# Substitutions in a minibinder against a GIN domain-containing protein

The target is a GIN domain-containing protein from Bradyrhizobium; the chain used here may be only one domain of it.

Target sequence: ADFGRLVAQKTSVNMSGSTKLKLADAKQDMLRVVMSGSSAMTASGTAHEVSLDSAGSSRANLGGLITEQASAKIHGSGDVDLAPRQDADISVSGSAVVKLHGAVARVNSHVSGSGEIKRVP

Starting binder sequence: SSASISISAYDDGNLYAEYEEDGKSFYFKFEDGKLYPLASDEDFTEEEKEEIRKEVLELIKSLRNN

Here is the predicted structure of the unmutated complex.
Amino acid sequence: ADFGRLVAQKTSVNMSGSTKLKLADAKQDMLRVVMSGSSAMTASGTAHEVSLDSAGSSRANLGGLITEQASAKIHGSGDVDLAPRQDADISVSGSAVVKLHGAVARVNSHVSGSGEIKRVP
Amino acid sequence: SSASISISAYDDGNLYAEYEEDGKSFYFKFEDGKLYPLASDEDFTEEEKEEIRKEVLELIKSLRNN
């Protein structure tokens, strides 16, 4: 049996300051992550959709979280790893580097500043 | 109806949680390894509160503070 599996289909994680969290074995419909300051998050598992709003020097290591869709708005200089299979909608304002893992079918992107969005097969 | 859980982390070393379903909320603080219920909507039955507490605790166990 899968004791400890969530029945709630939407989860939000909000982080500020210098907080660090690791989410293991996620199984969500929707995961929303809001990060500020110098916070750090790592996640593994699956979700239908992940939405990330990041500011400051936060680090989102979500390459182990396999999704169908990912959206991200990143303001500042934090690094981000995501693994959408179908759609990515990424906006970077500042100098952050966003890495999209796997064979993403469709990417919409906007970069303002010195940041970049890279595909990593 | 769907349910959602929101977890917030701040520099005080605690996690704060809100379970929300159909406009009703149940709040928690996770401190020193224990999950403390805070405010809850009176329309939750005691059975519902215990099930929600277990669900919130399991999400928090999936999260690790470093």

The structures and the effects on binding described below were all computed from models, and none has been tested in the laboratory.

## 1. Trial 1: I5D, E58Q and R64K

Ile5 sits on the binder's first strand, where its backbone paired with the target's Lys10 and Ser12. Glu58, on the helix, had no steady contact with the target. Arg64, on the last strand, paired through its backbone with the target's Lys22 and also lay against that residue, placing two positive charges close together. This trial changed all three at once.

The trio is predicted to destabilize the complex, so the starting design remained the working design. Asp5 and Lys64 both kept their backbone pairing, but Lys64 no longer lay against Lys22, and Gln58 still touched nothing steadily. A likely contributor is the charge that Asp5 put in place of an apolar side chain, though the three substitutions can't be separated here.

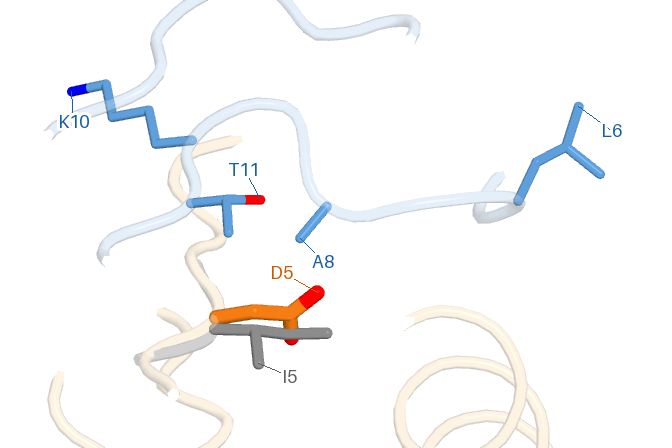
Close-up of I5D, with the old side chain in gray, the new one in orange and the target's Leu6, Ala8, Lys10 and Thr11 in blue. Only one of the repeated predictions is pictured each time, with dashes for its possible hydrogen bonds; the text goes by what most predictions agree on, which may be fewer bonds.

## 2. Trial 2: A3P, R64E and N65Y

Ala3, in the loop before the first strand, only grazed the target's Gln9 and Lys10. Arg64 was back in place, with its backbone pairing and its like charge near Lys22. Next to it, Asn65 rested against the target's Leu21. The substitutions put proline, glutamate and tyrosine at these positions.

This combination comes out ahead in the prediction, and all three substitutions were carried forward into the working design. Pro3 settled against the target's Ala8, Glu64 kept both its pairing and its contact with Lys22, and Tyr65 reached Thr19 as well as Leu21. Elsewhere, the binder's Glu55 gained contact with Ala8, while Leu59 lost Thr11. The broader contact at positions 3 and 65 may have helped, but the gain belongs to the set, not to any one member.

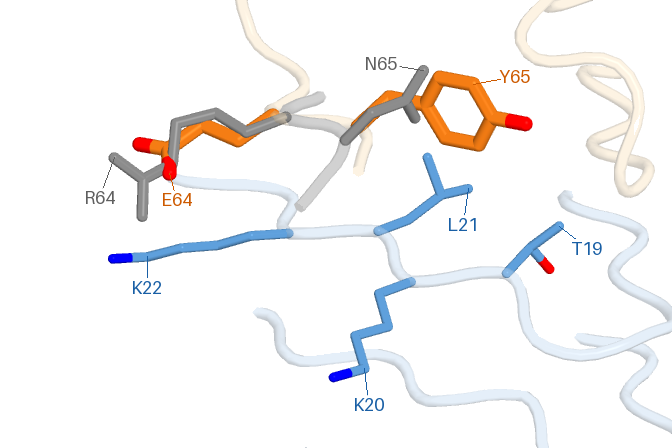
Close-up of R64E and N65Y with the target's Thr19, Lys20, Leu21 and Lys22.

## 3. Trial 3: S4E and Y65D

Ser4, on the first strand, lay against the target's Lys10. Tyr65, newly arrived, covered Thr19 and Leu21. Here both became acidic residues.

The pair is predicted to leave the stability of the complex about where it was, and the working design stayed as it was. Glu4 kept its contact with Lys10 and added a hydrogen bond to Ser12, whereas Asp65 had no steady contact at all. The binder's Leu59 touched Thr11 again, but Ser6 lost its hydrogen bond to Asn14, Glu64 its contact with Lys22, and Asn66 its backbone pairing with Lys20. Perhaps the opposite charges of Glu4 and Lys10 offset some of what was lost around position 65; the trial can't confirm it.

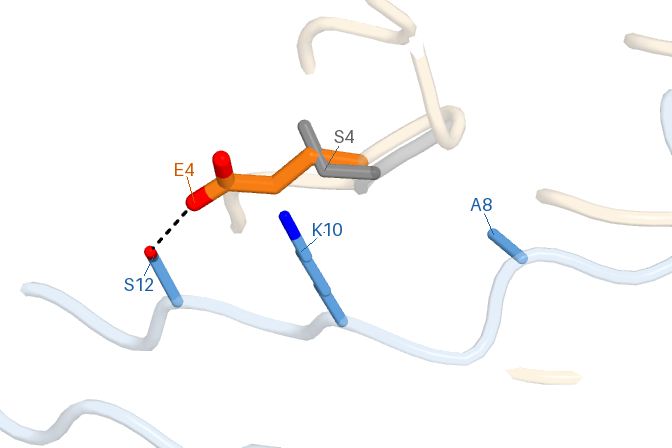
Close-up of S4E with the target's Ala8, Lys10 and Ser12.

## 4. Trial 4: D11E

Asp11 lies in the loop after the first strand. It rested against the target's Gly17, and its side chain hydrogen-bonded to the backbone of Ser18. Glutamate carries the same charge on a side chain one carbon longer.

On its own, this substitution is computed to be unfavorable, and Asp11 was kept. Glu11 showed the same contacts as Asp11, with both Gly17 and the Ser18 backbone, so the contacts don't explain the drop. The extra length may simply fit this spot less well, which would make size, not charge, the issue.

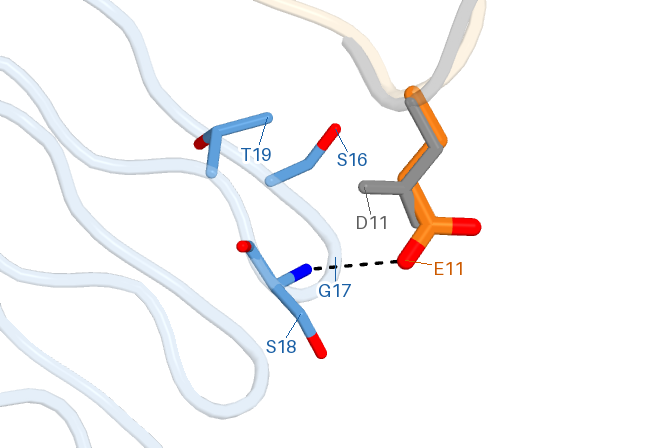
Close-up of D11E with the target's Ser16, Gly17, Ser18 and Thr19.

## 5. Trial 5: E21Y and S62K

Glu21, on the second strand, formed a salt bridge with the target's Arg5. Ser62, at the end of the helix, merely skimmed Lys22, Leu23 and Ala24. The first became tyrosine and the second lysine.

With these two in place, the modelled interface improves, and both joined the working design. Tyr21 gave up the salt bridge and lay against the target's Leu6. Lys62 paired with Ala24 through its backbone, while its side chain hydrogen-bonded to the backbone of Asp25. Nearby, the binder's Pro3 gained contact with Val7, and Tyr19 gained both contact with Leu6 and a hydrogen bond to that residue's backbone. An aromatic ring probably suits apolar Leu6 better than a carboxylate does, but Lys62 has an equal claim to the gain.

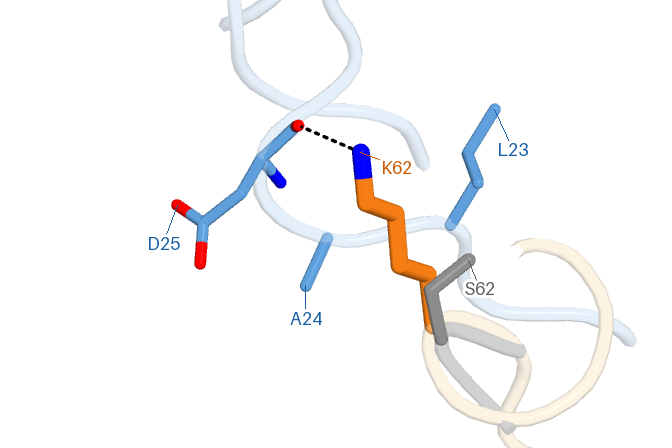
Close-up of S62K with the target's Leu23, Ala24 and Asp25.

## 6. Trial 6: P3A, E51D and L63P

By now Pro3 touched the target's Leu6, Val7 and Ala8. Glu51, on the helix, lay against Phe3, and Leu63, on the last strand, lay against Leu23. The trial replaced them with alanine, aspartate and proline.

Together they are predicted to destabilize the complex by a large margin, and none was kept. Ala3 still reached Leu6 and Ala8 and even gained backbone pairing with Gln9. Asp51, however, only brushed Arg5, and Pro63 lost Leu23, skimming Lys20 instead. There were scattered gains: the binder's Ile5 touched Thr11, Ile7 touched Val13 and Leu15 touched Leu21. Against these, Ile7 and Ser8 each lost a hydrogen bond to Asn14, and Ala9 lost contact with Leu21. The missing apolar contact at position 63 is a reasonable suspect, though not an isolated one.

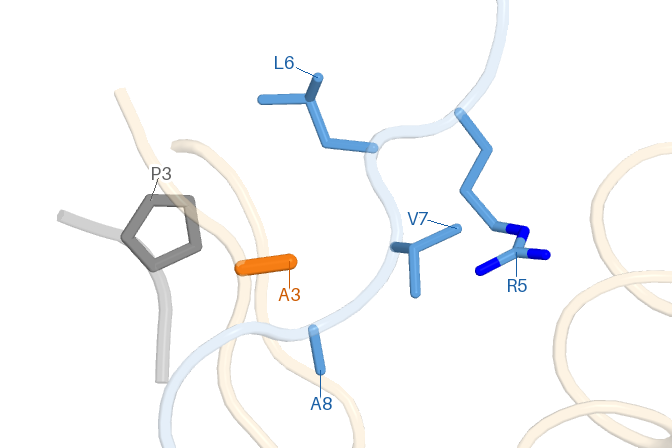
Close-up of P3A with the target's Arg5, Leu6, Val7 and Ala8.

## 7. Trial 7: S8N and Y10K

Ser8, on the first strand, hydrogen-bonded to the target's Asn14. Tyr10, in the following loop, had only passing contact with Ser16 and Thr19. Asparagine and lysine took their places.

The prediction shows no clear change, and the working design kept Ser8 and Tyr10. Asn8 still hydrogen-bonded to Asn14, and the binder's new Lys10 still grazed Thr19, though no longer Ser16. Glu64 lost its contact with the target's Lys22. One polar side chain seems able to stand in for another at position 8, and position 10 had little contact to lose.

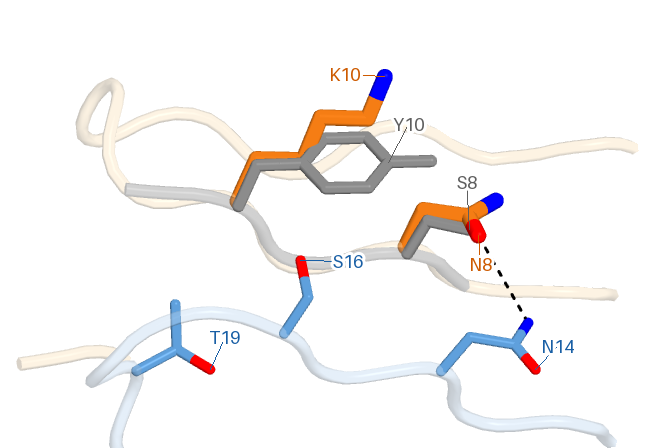
Close-up of S8N and Y10K with the target's Asn14, Ser16 and Thr19.

## 8. Trial 8: S2G and Y21F

Ser2, near the start of the binder, barely met the target's Lys10. Tyr21 lay against Leu6. Glycine went in at position 2, and phenylalanine, which is tyrosine without its hydroxyl, at position 21.

Predicted stability held about level, and neither substitution was adopted. Phe21 kept the contact with Leu6, while Gly2 grazed Gln9 instead of Lys10. This suggests that the ring at position 21 matters more than its hydroxyl.

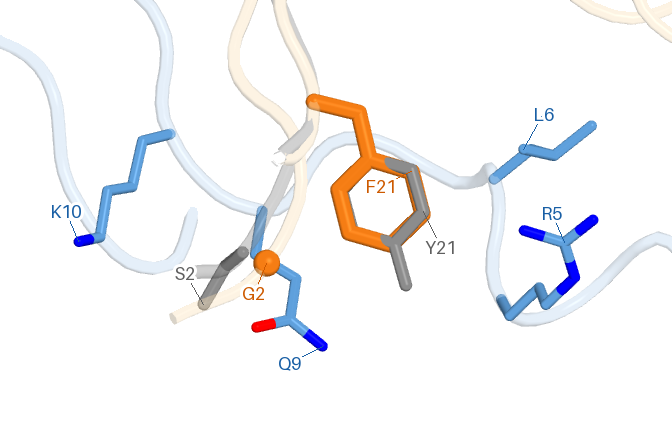
Close-up of Y21F and S2G with the target's Arg5, Leu6, Gln9 and Lys10.

## 9. Trial 9: S4I and L63G

Ser4 was in contact with the target's Lys10, and Leu63 with Leu23. In this trial the strand residue at 4 became a larger, apolar isoleucine, and Leu63 was cut back to glycine.

The modelled interface deteriorates badly with this pair, so the working design went on unchanged. Ile4 still lay against Lys10, but Gly63 only skimmed Lys22, Leu23 and Ala24. The binder also lost Pro3's contact with Val7, Ile7's backbone hydrogen bond to Asn14 and Ala9's contact with Leu21. Glycine has no side chain to set against Leu23, which probably accounts for part of the damage; Ile4 may have added to it.

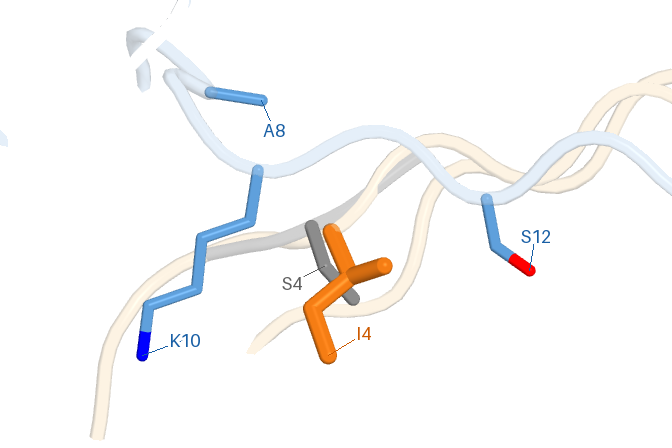
Close-up of S4I with the target's Ala8, Lys10 and Ser12.

## 10. Trial 10: S6G

Ser6, in the middle of the first strand, hydrogen-bonded to the target's Asn14. Glycine removes the side chain altogether.

This single substitution is computed to be neither favorable nor unfavorable to any clear degree, and Ser6 stayed. Gly6 had only slight contact with Ser12. The hydrogen bonds from Ile7's backbone and from Ser8 to Asn14 disappeared as well. Since the prediction hardly moved, these polar contacts with Asn14 probably add little.

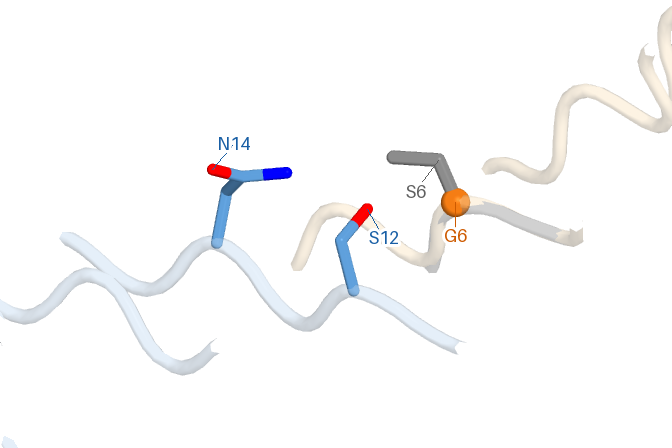
Close-up of S6G with the target's Ser12 and Asn14.

## 11. Trial 11: E64K

Glu64, on the last strand, paired with the target's Lys22 through its backbone and lay against it. Lysine brings a positive charge back to this position.

The complex is predicted to be about as stable as before, and Glu64 was retained. The binder's Lys64 kept the backbone pairing but lost the side-chain contact with Lys22, while Leu15 gained contact with Leu21. Charge at position 64 therefore seems to matter less than one might expect beside a lysine, and it is doubtful that R64E drove the earlier gain.

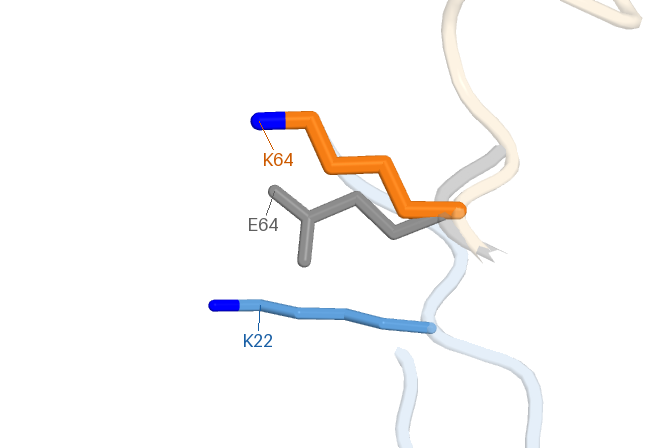
Close-up of E64K with the target's Lys22.

## 12. Trial 12: S4Y, L15W and L63W

Ser4 lay against the target's Lys10, Leu15 on the second strand just grazed Leu21, and Leu63 rested on Leu23. All three were replaced by large aromatic residues.

The set falls far behind in the prediction, and none of it was carried forward. Yet contacts grew at every substituted position: Tyr4 touched Lys10 and Ser12, Trp15 lay against Leu21, and Trp63 reached Val13, Leu21, Leu23 and Met41. The visible cost was at the binder's Ala9, which lost its backbone pairing with Ser16 and its contact with Thr19. So much added bulk may have disturbed the fit of the first strand, but which residue was responsible is unknown.

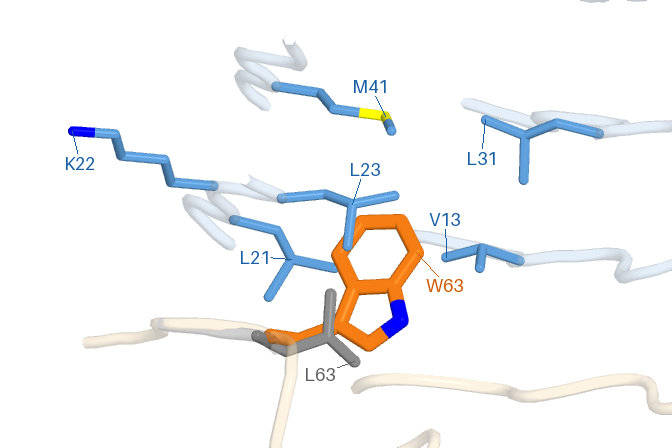
Close-up of L63W with the target's Val13, Leu21, Lys22, Leu23, Leu31 and Met41.

## 13. Trial 13: L15I and L59E

Leu15 had slight contact with the target's Leu21. Leu59, on the helix, was close to Thr11, Leu23 and Gln28 without pressing firmly on any of them. Isoleucine and glutamate replaced them.

This pair is predicted to be strongly destabilizing, and the working design kept both leucines. Ile15 had no steady contact. Glu59 actually gained hydrogen bonds to Thr11 and Gln28, and the binder's Lys62 touched Leu23. Those gains evidently didn't compensate, perhaps because Glu59 placed a charge where an apolar side chain had been near Leu23. The share due to L15I is not known.

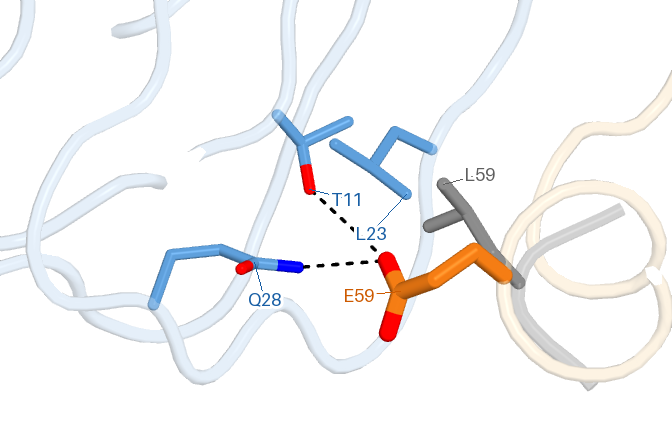
Close-up of L59E with the target's Thr11, Leu23 and Gln28.

## 14. Trial 14: E51Q

Glu51 lay against the target's Phe3 from the helix. Glutamine has nearly the same size and shape but no charge.

The substitution makes no clear difference in the prediction, and Glu51 was left in place. Gln51 kept the contact with Phe3, which suggests that the negative charge is not essential here.

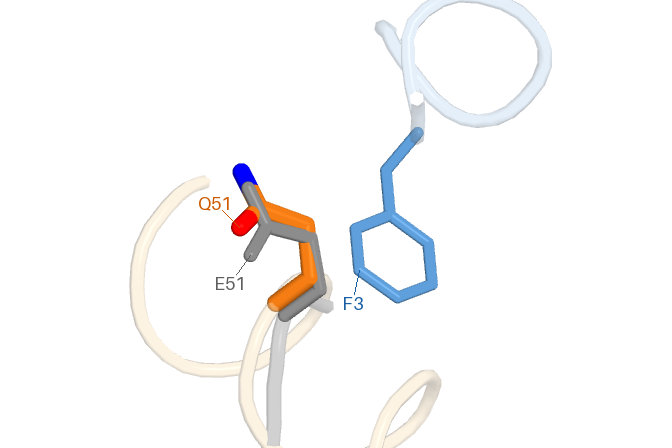
Close-up of E51Q with the target's Phe3.

## 15. Trial 15: S4N and I5V

Ser4 was against the target's Lys10. Ile5 touched Ala8 and held its backbone pairing with Lys10 and Ser12. The new residues were asparagine and the slightly smaller valine.

Computed stability stayed roughly even, and the working design did not change. Asn4 kept its contact with Lys10. Val5 kept the backbone pairing but lost Ala8, and Ile7 lost its backbone hydrogen bond to Asn14. Valine, like isoleucine, is apolar, which may be why position 5 tolerated the trim.

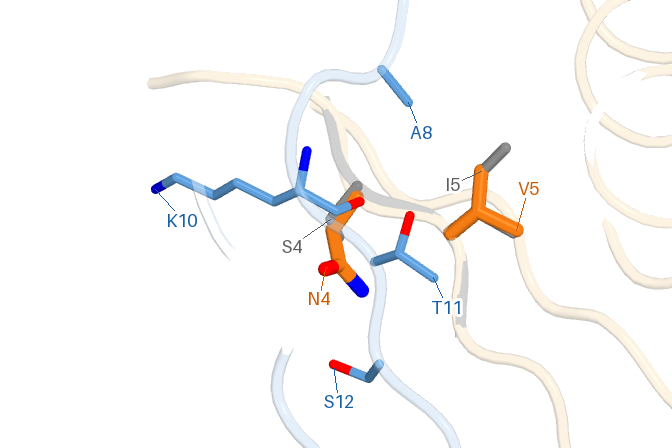
Close-up of I5V and S4N with the target's Ala8, Lys10, Thr11 and Ser12.

## 16. Trial 16: S8L, E51D and E64D

Ser8 hydrogen-bonded to the target's Asn14, Glu51 lay against Phe3, and Glu64 both paired with and lay against Lys22. Leucine replaced the serine, and each glutamate was shortened to aspartate.

The triple substitution comes out behind in the prediction, and it was dropped. Leu8 rested against Asn14 without the hydrogen bond, Asp51 had no steady contact, and Asp64 kept only its backbone pairing. Ile7 gained contact with Val13. The shorter acid at position 51 probably falls short of Phe3, but the blame is shared among three changes.

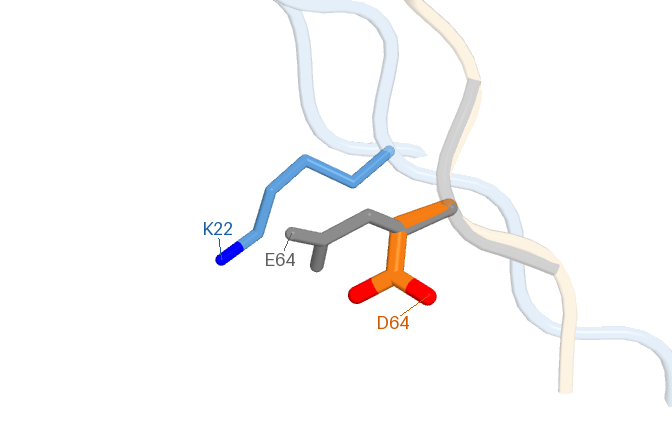
Close-up of E64D with the target's Lys22.

## 17. Trial 17: L63M

Leu63 lay against the target's Leu23. Methionine is also apolar, but longer and more flexible.

Made alone, this substitution is predicted to stabilize the complex, and Met63 entered the working design. It touched Leu21 as well as Leu23, while the binder's Ala9 and Tyr65 both lost their contact with Leu21. The longer side chain probably covers this apolar patch better than leucine did.

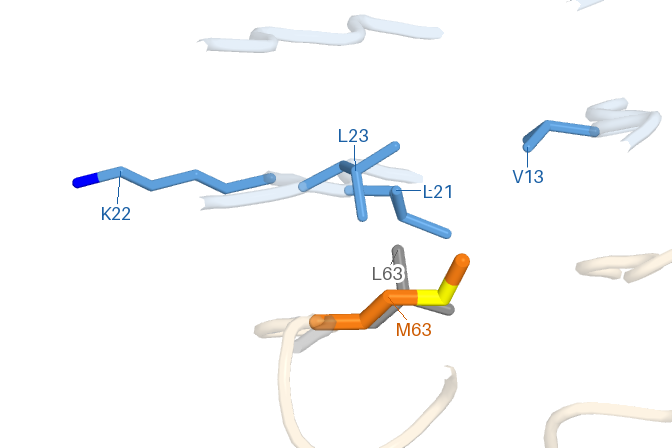
Close-up of L63M with the target's Val13, Leu21, Lys22 and Leu23.

## 18. Trial 18: Y65Q and N66W

Tyr65 now touched only the target's Thr19, and Asn66 paired with Lys20 through its backbone. Glutamine and tryptophan replaced them.

The outcome is predicted to be about even, and neither was adopted. Gln65 just grazed Lys20 and Leu21. Trp66 kept the backbone pairing and spread over Lys20, Leu21 and Lys22. The binder's Leu15 gained Leu21, while Glu64 lost Lys22. Trp66's added contact may have balanced the loss of the tyrosine, but the pair was not split.

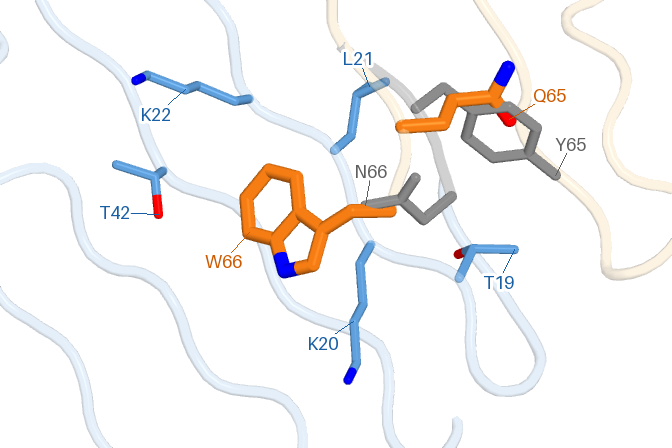
Close-up of N66W and Y65Q with the target's Thr19, Lys20, Leu21, Lys22 and Thr42.

## The final design

The best design overall is the one reached with L63M. It carries A3P, E21Y, S62K, L63M, R64E and N65Y, and it is predicted to bind far better than the starting design.

Final binder sequence: SSPSISISAYDDGNLYAEYEYDGKSFYFKFEDGKLYPLASDEDFTEEEKEEIRKEVLELIKKMEYN

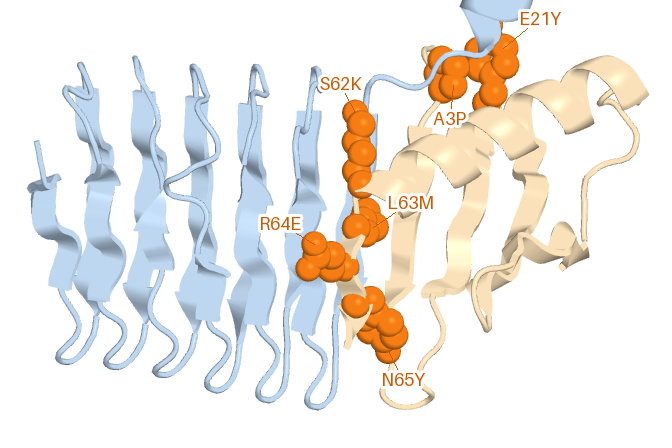
The whole final complex, with the target in pale blue, the binder in pale orange and the side chains that differ from the start as orange spheres.

## What this target wants from a binder

The predictions favor a binder that pairs with two stretches of the target. The binder's first strand, residues 5 to 9, runs along Lys10 to Ser16, and residues 62 to 66 run along Lys20 to Ala24. The helix and second strand cover Phe3 to Ala8.

Position 63 gives the clearest lesson. It needs a flexible, apolar side chain against Leu21 and Leu23: methionine was favored over leucine, while every set containing proline, glycine or tryptophan there fared far worse. Position 21 suits an aromatic ring over Leu6, with or without a hydroxyl. Position 11 favors aspartate over the longer glutamate.

Position 5 accepts isoleucine or valine, and aspartate there appeared only in a losing set. At position 51, glutamate and glutamine both reach Phe3, whereas aspartate lost that contact in two losing sets. Position 59 is probably best left apolar. Pro3 and Lys62 each arrived in a winning set, so their separate worth is unproven.

Positions 4, 6 and 8 tolerate several small or polar residues, but isoleucine or tyrosine at 4 and leucine at 8 came only in losing company. Positions 64 and 65 are also forgiving, and the backbone pairing at 64 survived every change. Above all, the predictions advise against charge in apolar spots, against bulk that may upset strand pairing, and against assuming that more contacts mean a better binder.